# Shaping a nanobody interface with nitrogen regulatory protein P-II

The target is nitrogen regulatory protein P-II from Nitrosopumilales.

Target sequence: MKKIEAVIQSVREDDVVEALCKMKLGGFSISEGRGCGGSSKDFTNIETVCTVVEDSNVNKVVAAIVEAAHMSTSGDGKIFVSPVENVTDISTKEQGGKYL

Starting nanobody, numbered sequentially like the target: QVQLQESGGGLVQAGGSLRLSCAASGRTSSIYEMGWFRKAPGKEREFVAAIYLVLGDTYYADSVKGRFAFSRDNAKNTVYLQMNSLKPEDTAVYYCVANGIDGDSPSVREGPDYWGQGTQVTVSS

Computed backbone of the complex, before any changes:
């Protein structure tokens, strides 16, 4: 399993949400914030989208987010992919990737 | 839609090397995996190699493992297959293949969404 954390510009939220909803993921979360980077000195409105997926889906999910969030600017964002050792469902107390 | 254009095929002596290229055009941001199939005379099409475009993982058919190497140039939407230590049995039409975010297949090996026109590779003894 991998965790996908996508930092995107807020104006792309609806397109990213639509793309992820079509993929029938177990779920994802969105957090709002501000950020800056590169040569820009201005803070911009950003959002962080977080989801955990099976390894076989990582490439497809990241590609879907990139296509939905891309604006050909240096501030479009970044996607971080990290391993997940375990997932526990709070409601059922069950473990494993099928509860995502 | 996505279009795939192969190049780099040709005639080469056994033990030689050849580099195939595949350039993608159209809705290229929607593809996440590219690869190669080949069709030899009298045989079924067979999977050769693939690369996942996000994480960069590669995988190969056993018959080419250790001899073929995949690489890419994401800035040009192009992947390359370096074919070394070529054998006469590598003679085939090589097809570039890809999978996109709208397709249902988990990998190009299990079913590509897009196919190129093919390029002939001939390995003489």
């Amino acid at each position: 399993m991998k965790k996908i954390e996508a930092v995107i510009q807020s104006v792309r939220e609806d397109d990213v949400v639509e793309a992820l909803c079509k993929m029938k993921l177990g779920g994802f979360s969105i957090s709002e914030g501000r950020g800056c980077g590169g040569s820009s000195k201005d803070f911009t409105n950003i959002e962080t989208v977080c989801t955990v997926v099976e390894d076989s889906n990582v490439n497809k999910v990241v590609a879907a987010i990139v296509e939905a969030a891309h604006m050909s600017t240096s501030g479009d964002g970044k996607i971080f992919v990290s391993p997940v050792e375990n997932v526990t469902d709070i409601s059922t107390k069950e473990q494993g990737g099928k509860y995502l | 839609q996505v279009q795939l254009q192969e190049s780099g095929g040709g005639l080469v002596q056994a033990g030689g090397s050849l580099r195939l290229s595949c350039a993608a055009s159209g809705r290229t941001s929607s593809i996440y995996e590219m690869g190669w199939f080949r069709k030899a005379p009298g045989k079924e099409r067979e999977f050769v190699a693939a690369i996942y475009l996000v994480l960069g993982d590669t995988y190969y058919a056993d018959s080419v493992k250790g001899r073929f190497a995949f690489s890419r140039d994401n800035a040009k939407n192009t992947v390359y297959l370096q074919m070394n230590s070529l054998k006469p049995e590598d003679t085939a039409v090589y097809y570039c293949v890809a999978n996109g975010i709208d397709g249902d297949s988990p990998s190009v090996r299990e079913g590509p969404d897009y196919w190129g026109q093919g390029t002939q590779v001939t390995v003489s003894s």

All structures and effects here come from computed predictions, not measurements.

## CDR1 and CDR2 along the target helix

The first candidate is Ser30Asn, and the model says it leaves the interface about as strong as before. In CDR1, Ser30 only grazes the target's Glu67, and asparagine finds no steady partner. Elsewhere, the binder's Tyr32 and Val54 gain packing on the target's Ala63, while Arg27 loses its salt bridge to Glu67 and contacts with Asn59 thin out. The starting sequence remains the working design.

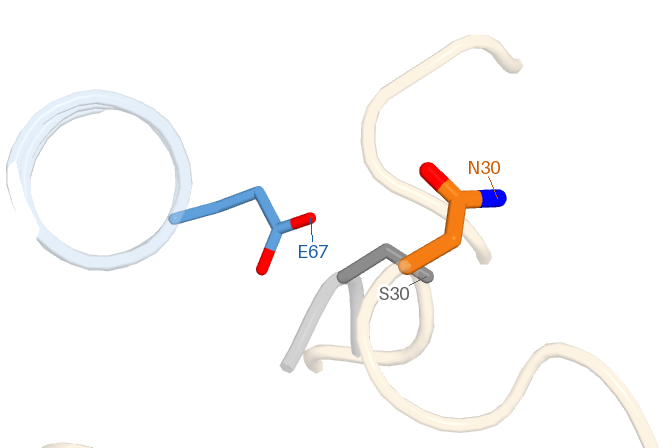
Ser30Asn beside Glu67, with the old side chain gray, the new one orange and target residues blue. In every panel, a dashed line is a polar contact in that particular model; a bond that most other predictions lack is treated as absent in the text.

Val54Met/Leu55Tyr is predicted to make the nanobody bind worse. Both original CDR2 residues form backbone hydrogen bonds with the target's Asn59, and they pack on its Val62 and Val58, respectively. The variant has no reliable placement, so neither swap can be singled out, and both are dropped.

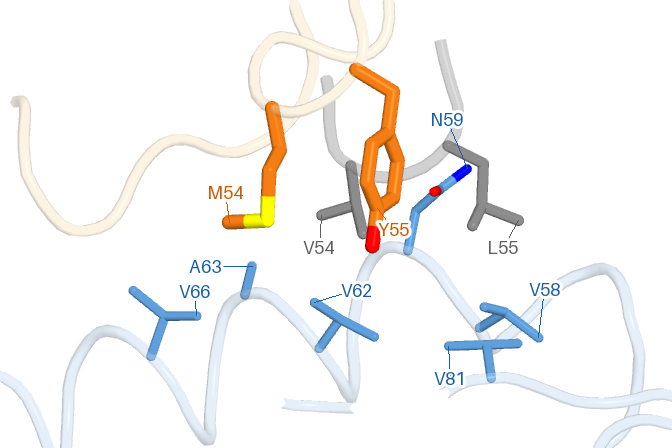
Val54Met/Leu55Tyr with target residues Val58, Asn59, Val62, Ala63, Val66 and Val81.

Ser29Asn/Val54Asn gives a large loss of predicted affinity. Ser29 had hydrogen-bonded to the target's Glu67, and Val54 had rested on its Asn59 and Val62. The model cannot dock this variant with confidence. Placing an amide against a nonpolar patch may be costly, but either swap could be responsible, and neither is kept.

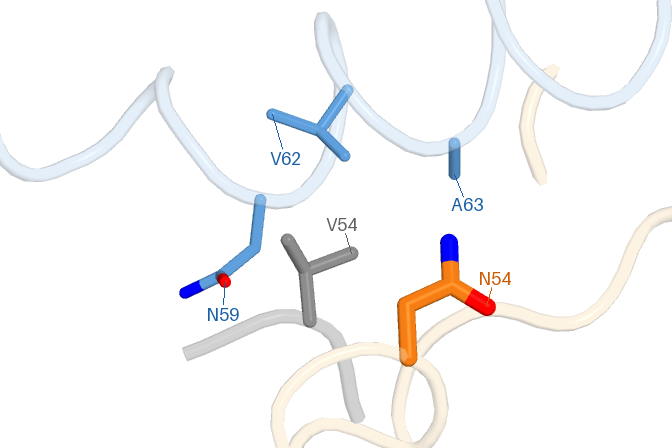
Val54Asn with target residues Asn59, Val62 and Ala63.

Computed affinity after Val54Ile/Gly100Ser stands level with that of the working design. Isoleucine keeps the hydrophobic contact with the target's Val62 and reaches Ala63, but the binder's residues 54 and 55 lose their backbone bonds to Asn59. In CDR3, Ser100 merely brushes the target's Lys60, as glycine did. Gains and losses seem to cancel, and the working design is unchanged.

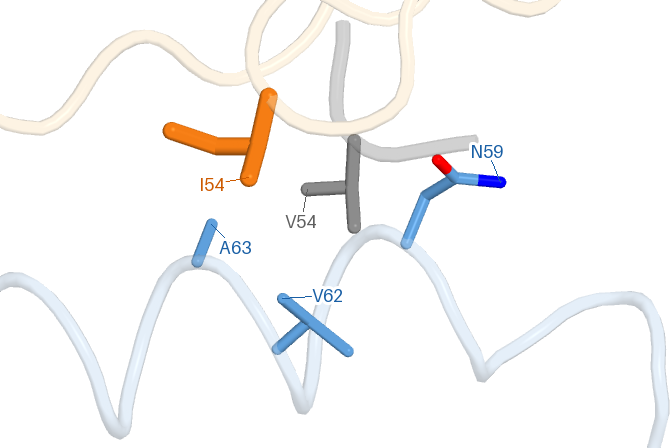
Val54Ile with target residues Asn59, Val62 and Ala63.

## The loops around the target's Asn59 and Lys60

The Glu33Gly/Pro106Asp candidate is expected to bind more strongly than the working design. Position 33 in CDR1 has no steady target contact before or after. In CDR3, Asp106 packs on the target's Asn57, which proline did not, and neighboring Ser105 gains a backbone hydrogen bond to Lys60, although Arg27 loses its salt bridge. Removing proline's ring may let the loop settle closer, but the swaps are not tested apart. Both enter the working design.

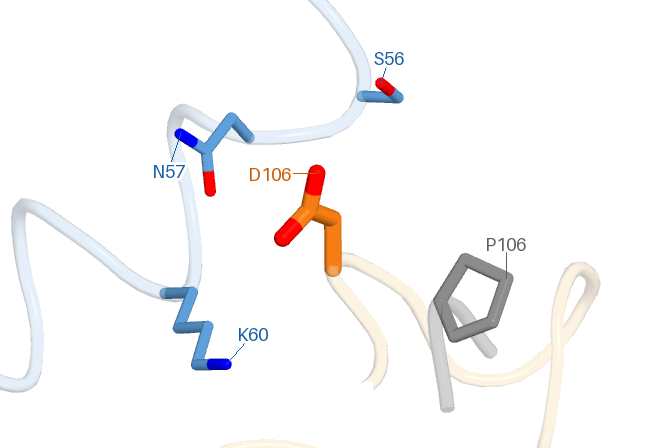
Pro106Asp with target residues Ser56, Asn57 and Lys60.

With Tyr52Thr/Ile101Tyr, predicted binding stays put. Threonine in CDR2 still packs on the target's Asn59. In CDR3, Tyr101 retains isoleucine's contacts with the target's Ala63, Ala64 and Glu67, adding packing on Lys60 and a hydrogen bond to Glu67. The binder's Arg27 regains its salt bridge, but Gly103 and Ser105 lose their backbone bonds to Lys60, and Asp102 comes close to the like-charged Glu67. These costs plausibly offset the gains, and the pair is set aside.

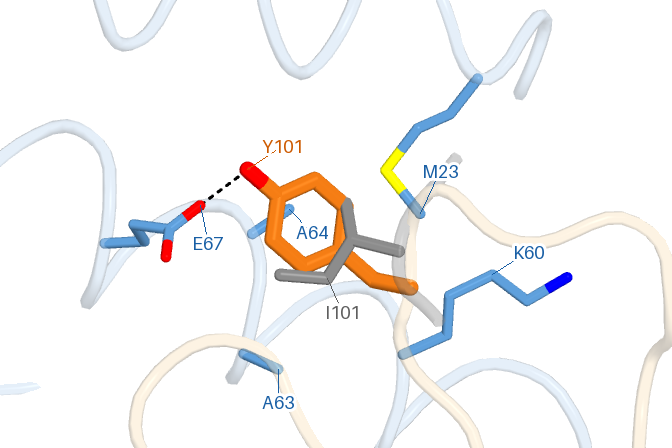
Ile101Tyr with target residues Met23, Lys60, Ala63, Ala64 and Glu67.

The model says Tyr32Leu greatly weakens the interface. The CDR1 tyrosine lies against the target's Asn59, Lys60 and Ala63, and with leucine no dependable binding arrangement emerges. Since this is a lone swap, it suggests that hydrophobicity is not enough here and that the broad ring or its hydroxyl matters. Tyr32 stays.

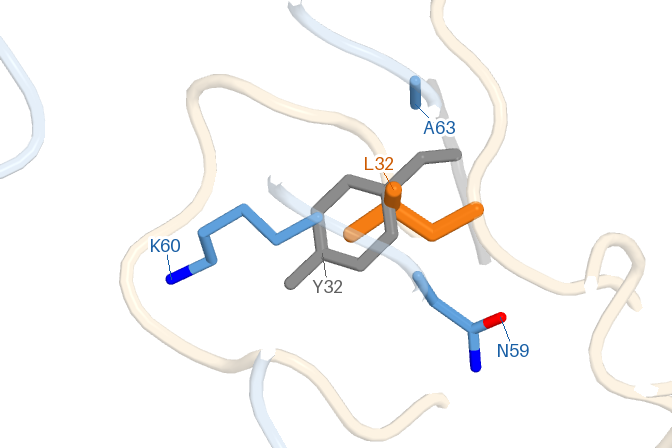
Tyr32Leu with target residues Asn59, Lys60 and Ala63.

Tyr32Glu/Ile101Tyr is predicted to make the nanobody bind far worse. The original residues both pack on the target's Ala63 and its neighbors, while the variant cannot be placed reliably. Tyr101 was tolerated alongside Thr52, so suspicion falls on the loss of the ring at 32, although this pair does not isolate it. Neither swap is kept.

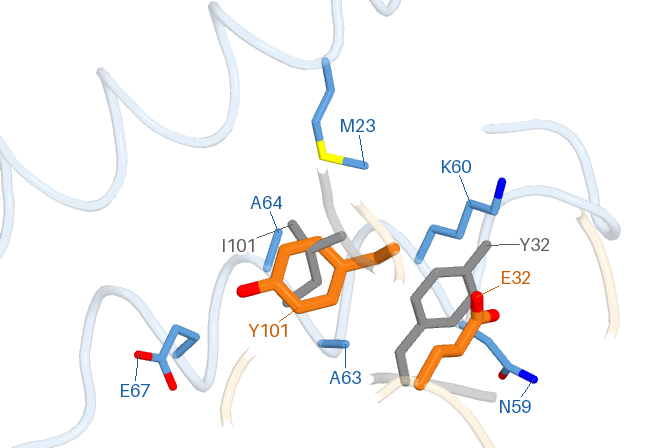
Tyr32Glu/Ile101Tyr with target residues Met23, Asn59, Lys60, Ala63, Ala64 and Glu67.

Ser29Thr/Asp57Glu comes out at parity in predicted affinity. In the working design, Ser29 now only skims the target's Glu67, and Asp57 in CDR2 scarcely reaches its Asn59. Both replacements form hydrogen bonds with those partners, and Arg27 recovers its salt bridge. The added contacts bring no clear benefit, perhaps because such polar groups are nearly as well satisfied by water. The working design stands.

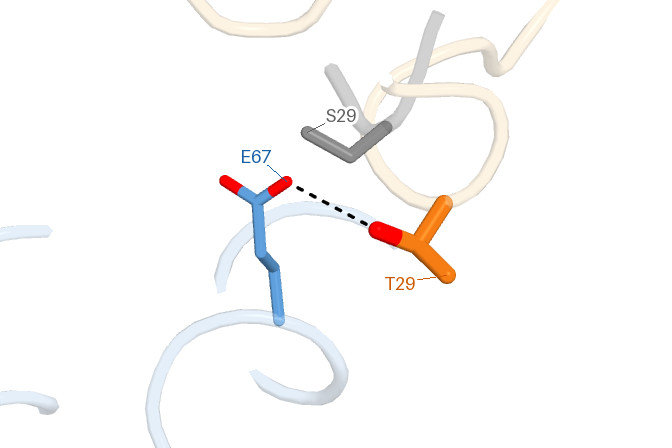
Ser29Thr with the target's Glu67.

Modelled affinity after Tyr52Leu/Ser105Thr falls below that of the working design. Leucine still packs on the target's Asn59, but Thr105 lacks serine's backbone bond to Lys60 and hardly meets that residue. Renewed pairing of the binder's Arg27 with Glu67 does not rescue the candidate, and it is discarded.

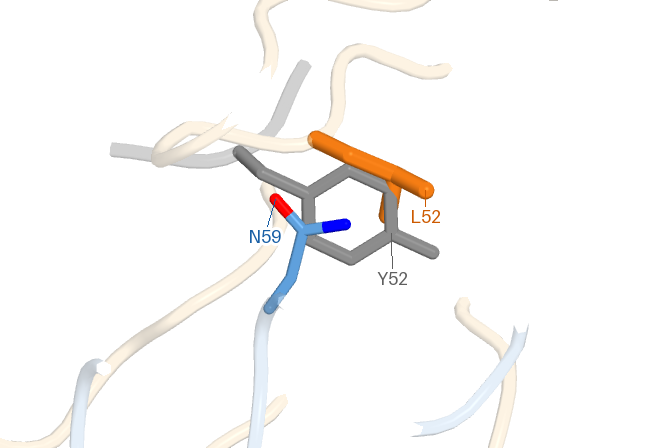
Tyr52Leu with the target's Asn59.

The Tyr32Arg candidate is expected to bind far more weakly than the working design. The ring's packing on the target's Asn59, Lys60 and Ala63 gives way to an uncertain placement. Repulsion from Lys60 could contribute, but neutral, negative and positive replacements have all fared badly, so the simpler inference is that the site needs tyrosine's shape. The swap is rejected.

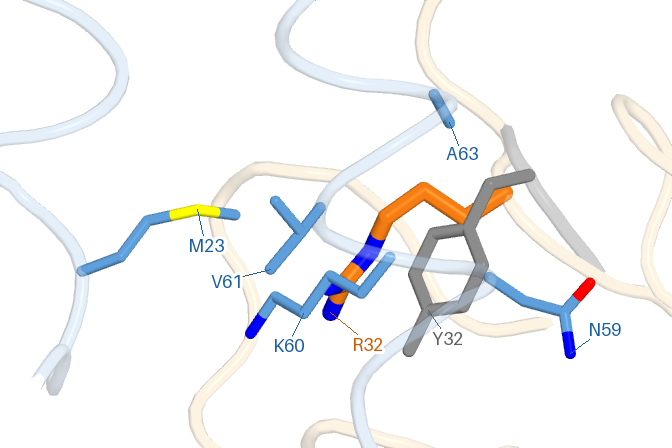
Tyr32Arg laid onto the earlier design's pose, with target residues Met23, Asn59, Lys60, Val61 and Ala63.

With Tyr52Leu alone, predicted binding goes down, so the earlier loss need not involve Thr105. Leucine again touches the target's Asn59, and the binder's Arg27 regains its salt bridge while Ser105 loses its bond to Lys60. Smaller size is an incomplete explanation, because threonine was tolerated here in company with Tyr101. The contacts do not settle the cause, and Tyr52 stays.

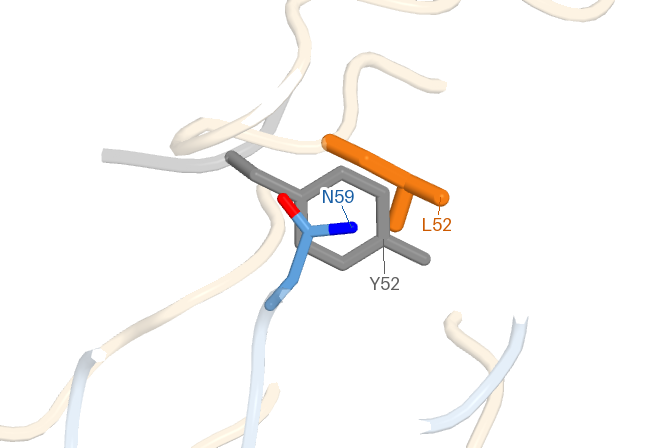
Tyr52Leu, as a single swap, with the target's Asn59.

The model says Gly103Trp severely weakens the interface. This CDR3 glycine hydrogen-bonds through its backbone to the target's Lys60, whereas the tryptophan variant has no trustworthy docked position. Glycine may allow a close approach or a backbone turn that a bulky side chain prevents. It is retained.

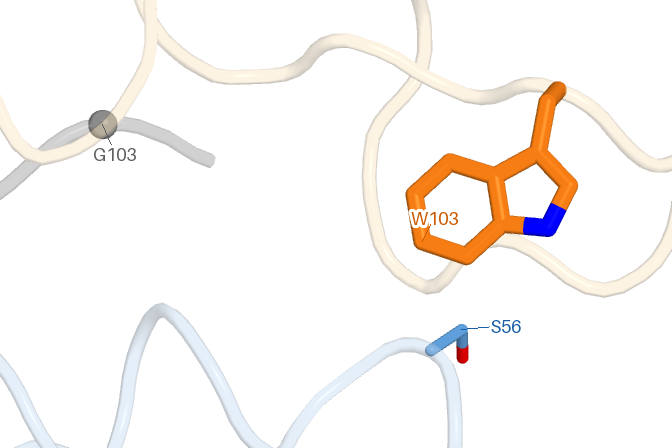
Gly103Trp laid onto the earlier design's pose, with the target's Ser56.

## The target surface from Val62 to His70

Ser29Arg is predicted to make the nanobody bind better. Where the short serine made only glancing contact with the target's Glu67, arginine packs against it and forms a salt bridge. No other contact changes, so reach and complementary charge probably explain the gain, which threonine's hydrogen bond did not deliver in its paired trial. Arg29 joins the working design.

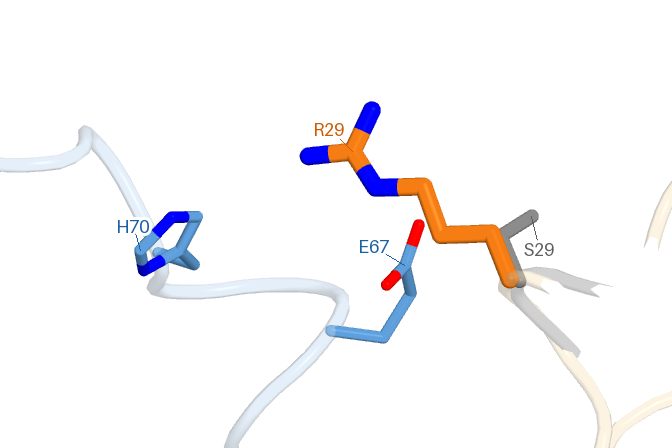
Ser29Arg with target residues Glu67 and His70.

Val54Tyr/Ser105Gly brings a gain in predicted affinity. In the working design, Val54 packs only on the target's Ala63. Tyrosine spreads across Asn59, Val62, Ala63 and Val66 and makes a backbone hydrogen bond to Asn59. Gly105 gives up the bond to Lys60, and the binder's Tyr32, Leu55 and Ile101 each shed a packing contact. Meanwhile Arg29 hydrogen-bonds to the target's His70, and Arg27 takes up the salt bridge to Glu67. Covering the nonpolar patch with a ring is an appealing explanation, though glycine's share is unknown. Both swaps are carried forward.

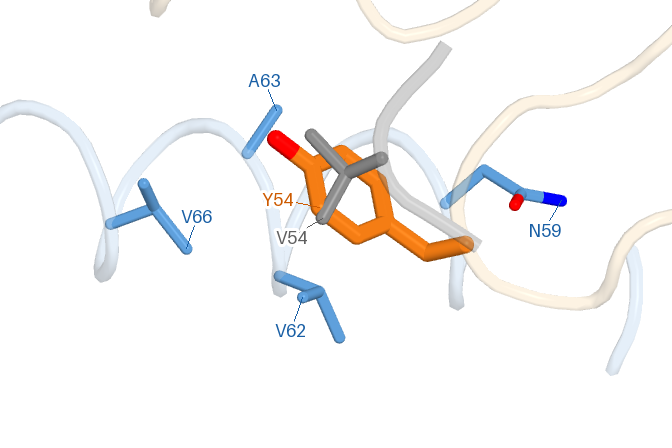
Val54Tyr with target residues Asn59, Val62, Ala63 and Val66.

Computed affinity after Arg29Ser/Tyr54Val, which restores two starting residues, stands below that of the working design. Serine hydrogen-bonds to the target's Glu67 but does not reach His70. Valine keeps the contacts with the target's Asn59, Val62 and Ala63 but misses Val66. The result supports the longer side chains as a pair, without dividing the credit, and both stay.

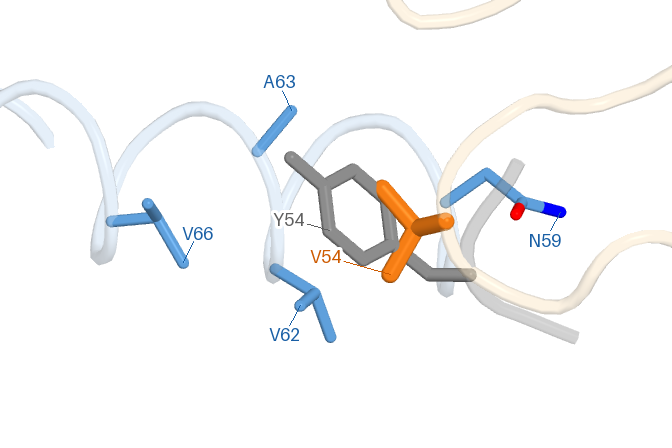
Tyr54Val with target residues Asn59, Val62, Ala63 and Val66.

## The whole interface

The best design carries Ser29Arg/Glu33Gly/Val54Tyr/Ser105Gly/Pro106Asp. It is predicted to bind far better than the starting nanobody, with moderate confidence in the modelled interface.

Final sequence: QVQLQESGGGLVQAGGSLRLSCAASGRTRSIYGMGWFRKAPGKEREFVAAIYLYLGDTYYADSVKGRFAFSRDNAKNTVYLQMNSLKPEDTAVYYCVANGIDGDGDSVREGPDYWGQGTQVTVSS

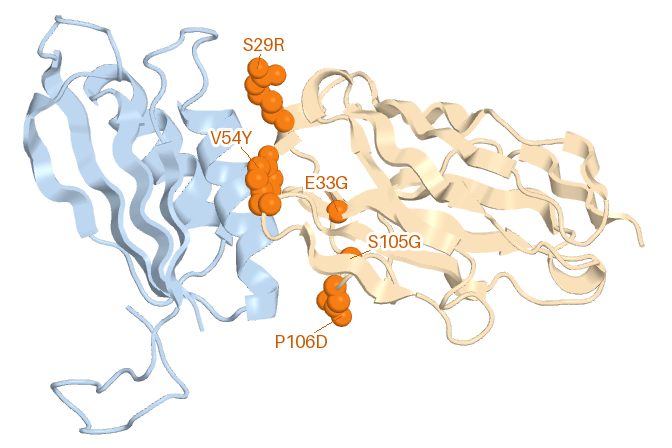
The final complex, with the target pale blue, the binder pale orange and side chains that differ from the start as orange spheres.

The predictions favor a binder that covers the target's helix from Val58 to Glu67 and reaches the loop residue His70. At its center, they favor tyrosine at binder position 32, against Asn59 and Lys60, with Tyr52 also resting on Asn59. The nonpolar face suits Tyr54 across Val62, Ala63 and Val66, Leu55 on Val58, and Ile101 on Ala63 and Ala64, while the backbone at 54 and 55 bonds to Asn59. Near Glu67 and His70, the preference is for long, positive side chains, supplied by Arg27 and Arg29. Gly33 with Asp106 is favored as a pair, and Gly105 in company with Tyr54, although none of those three holds a steady contact in the final model.

The predictions argue against replacing Tyr32, putting leucine at 52 or adding tryptophan's bulk at 103, and against the pairs Met54/Tyr55 and Asn29/Asn54. They also show that an extra hydrogen bond or salt bridge need not improve a design, particularly when contacts elsewhere are given up.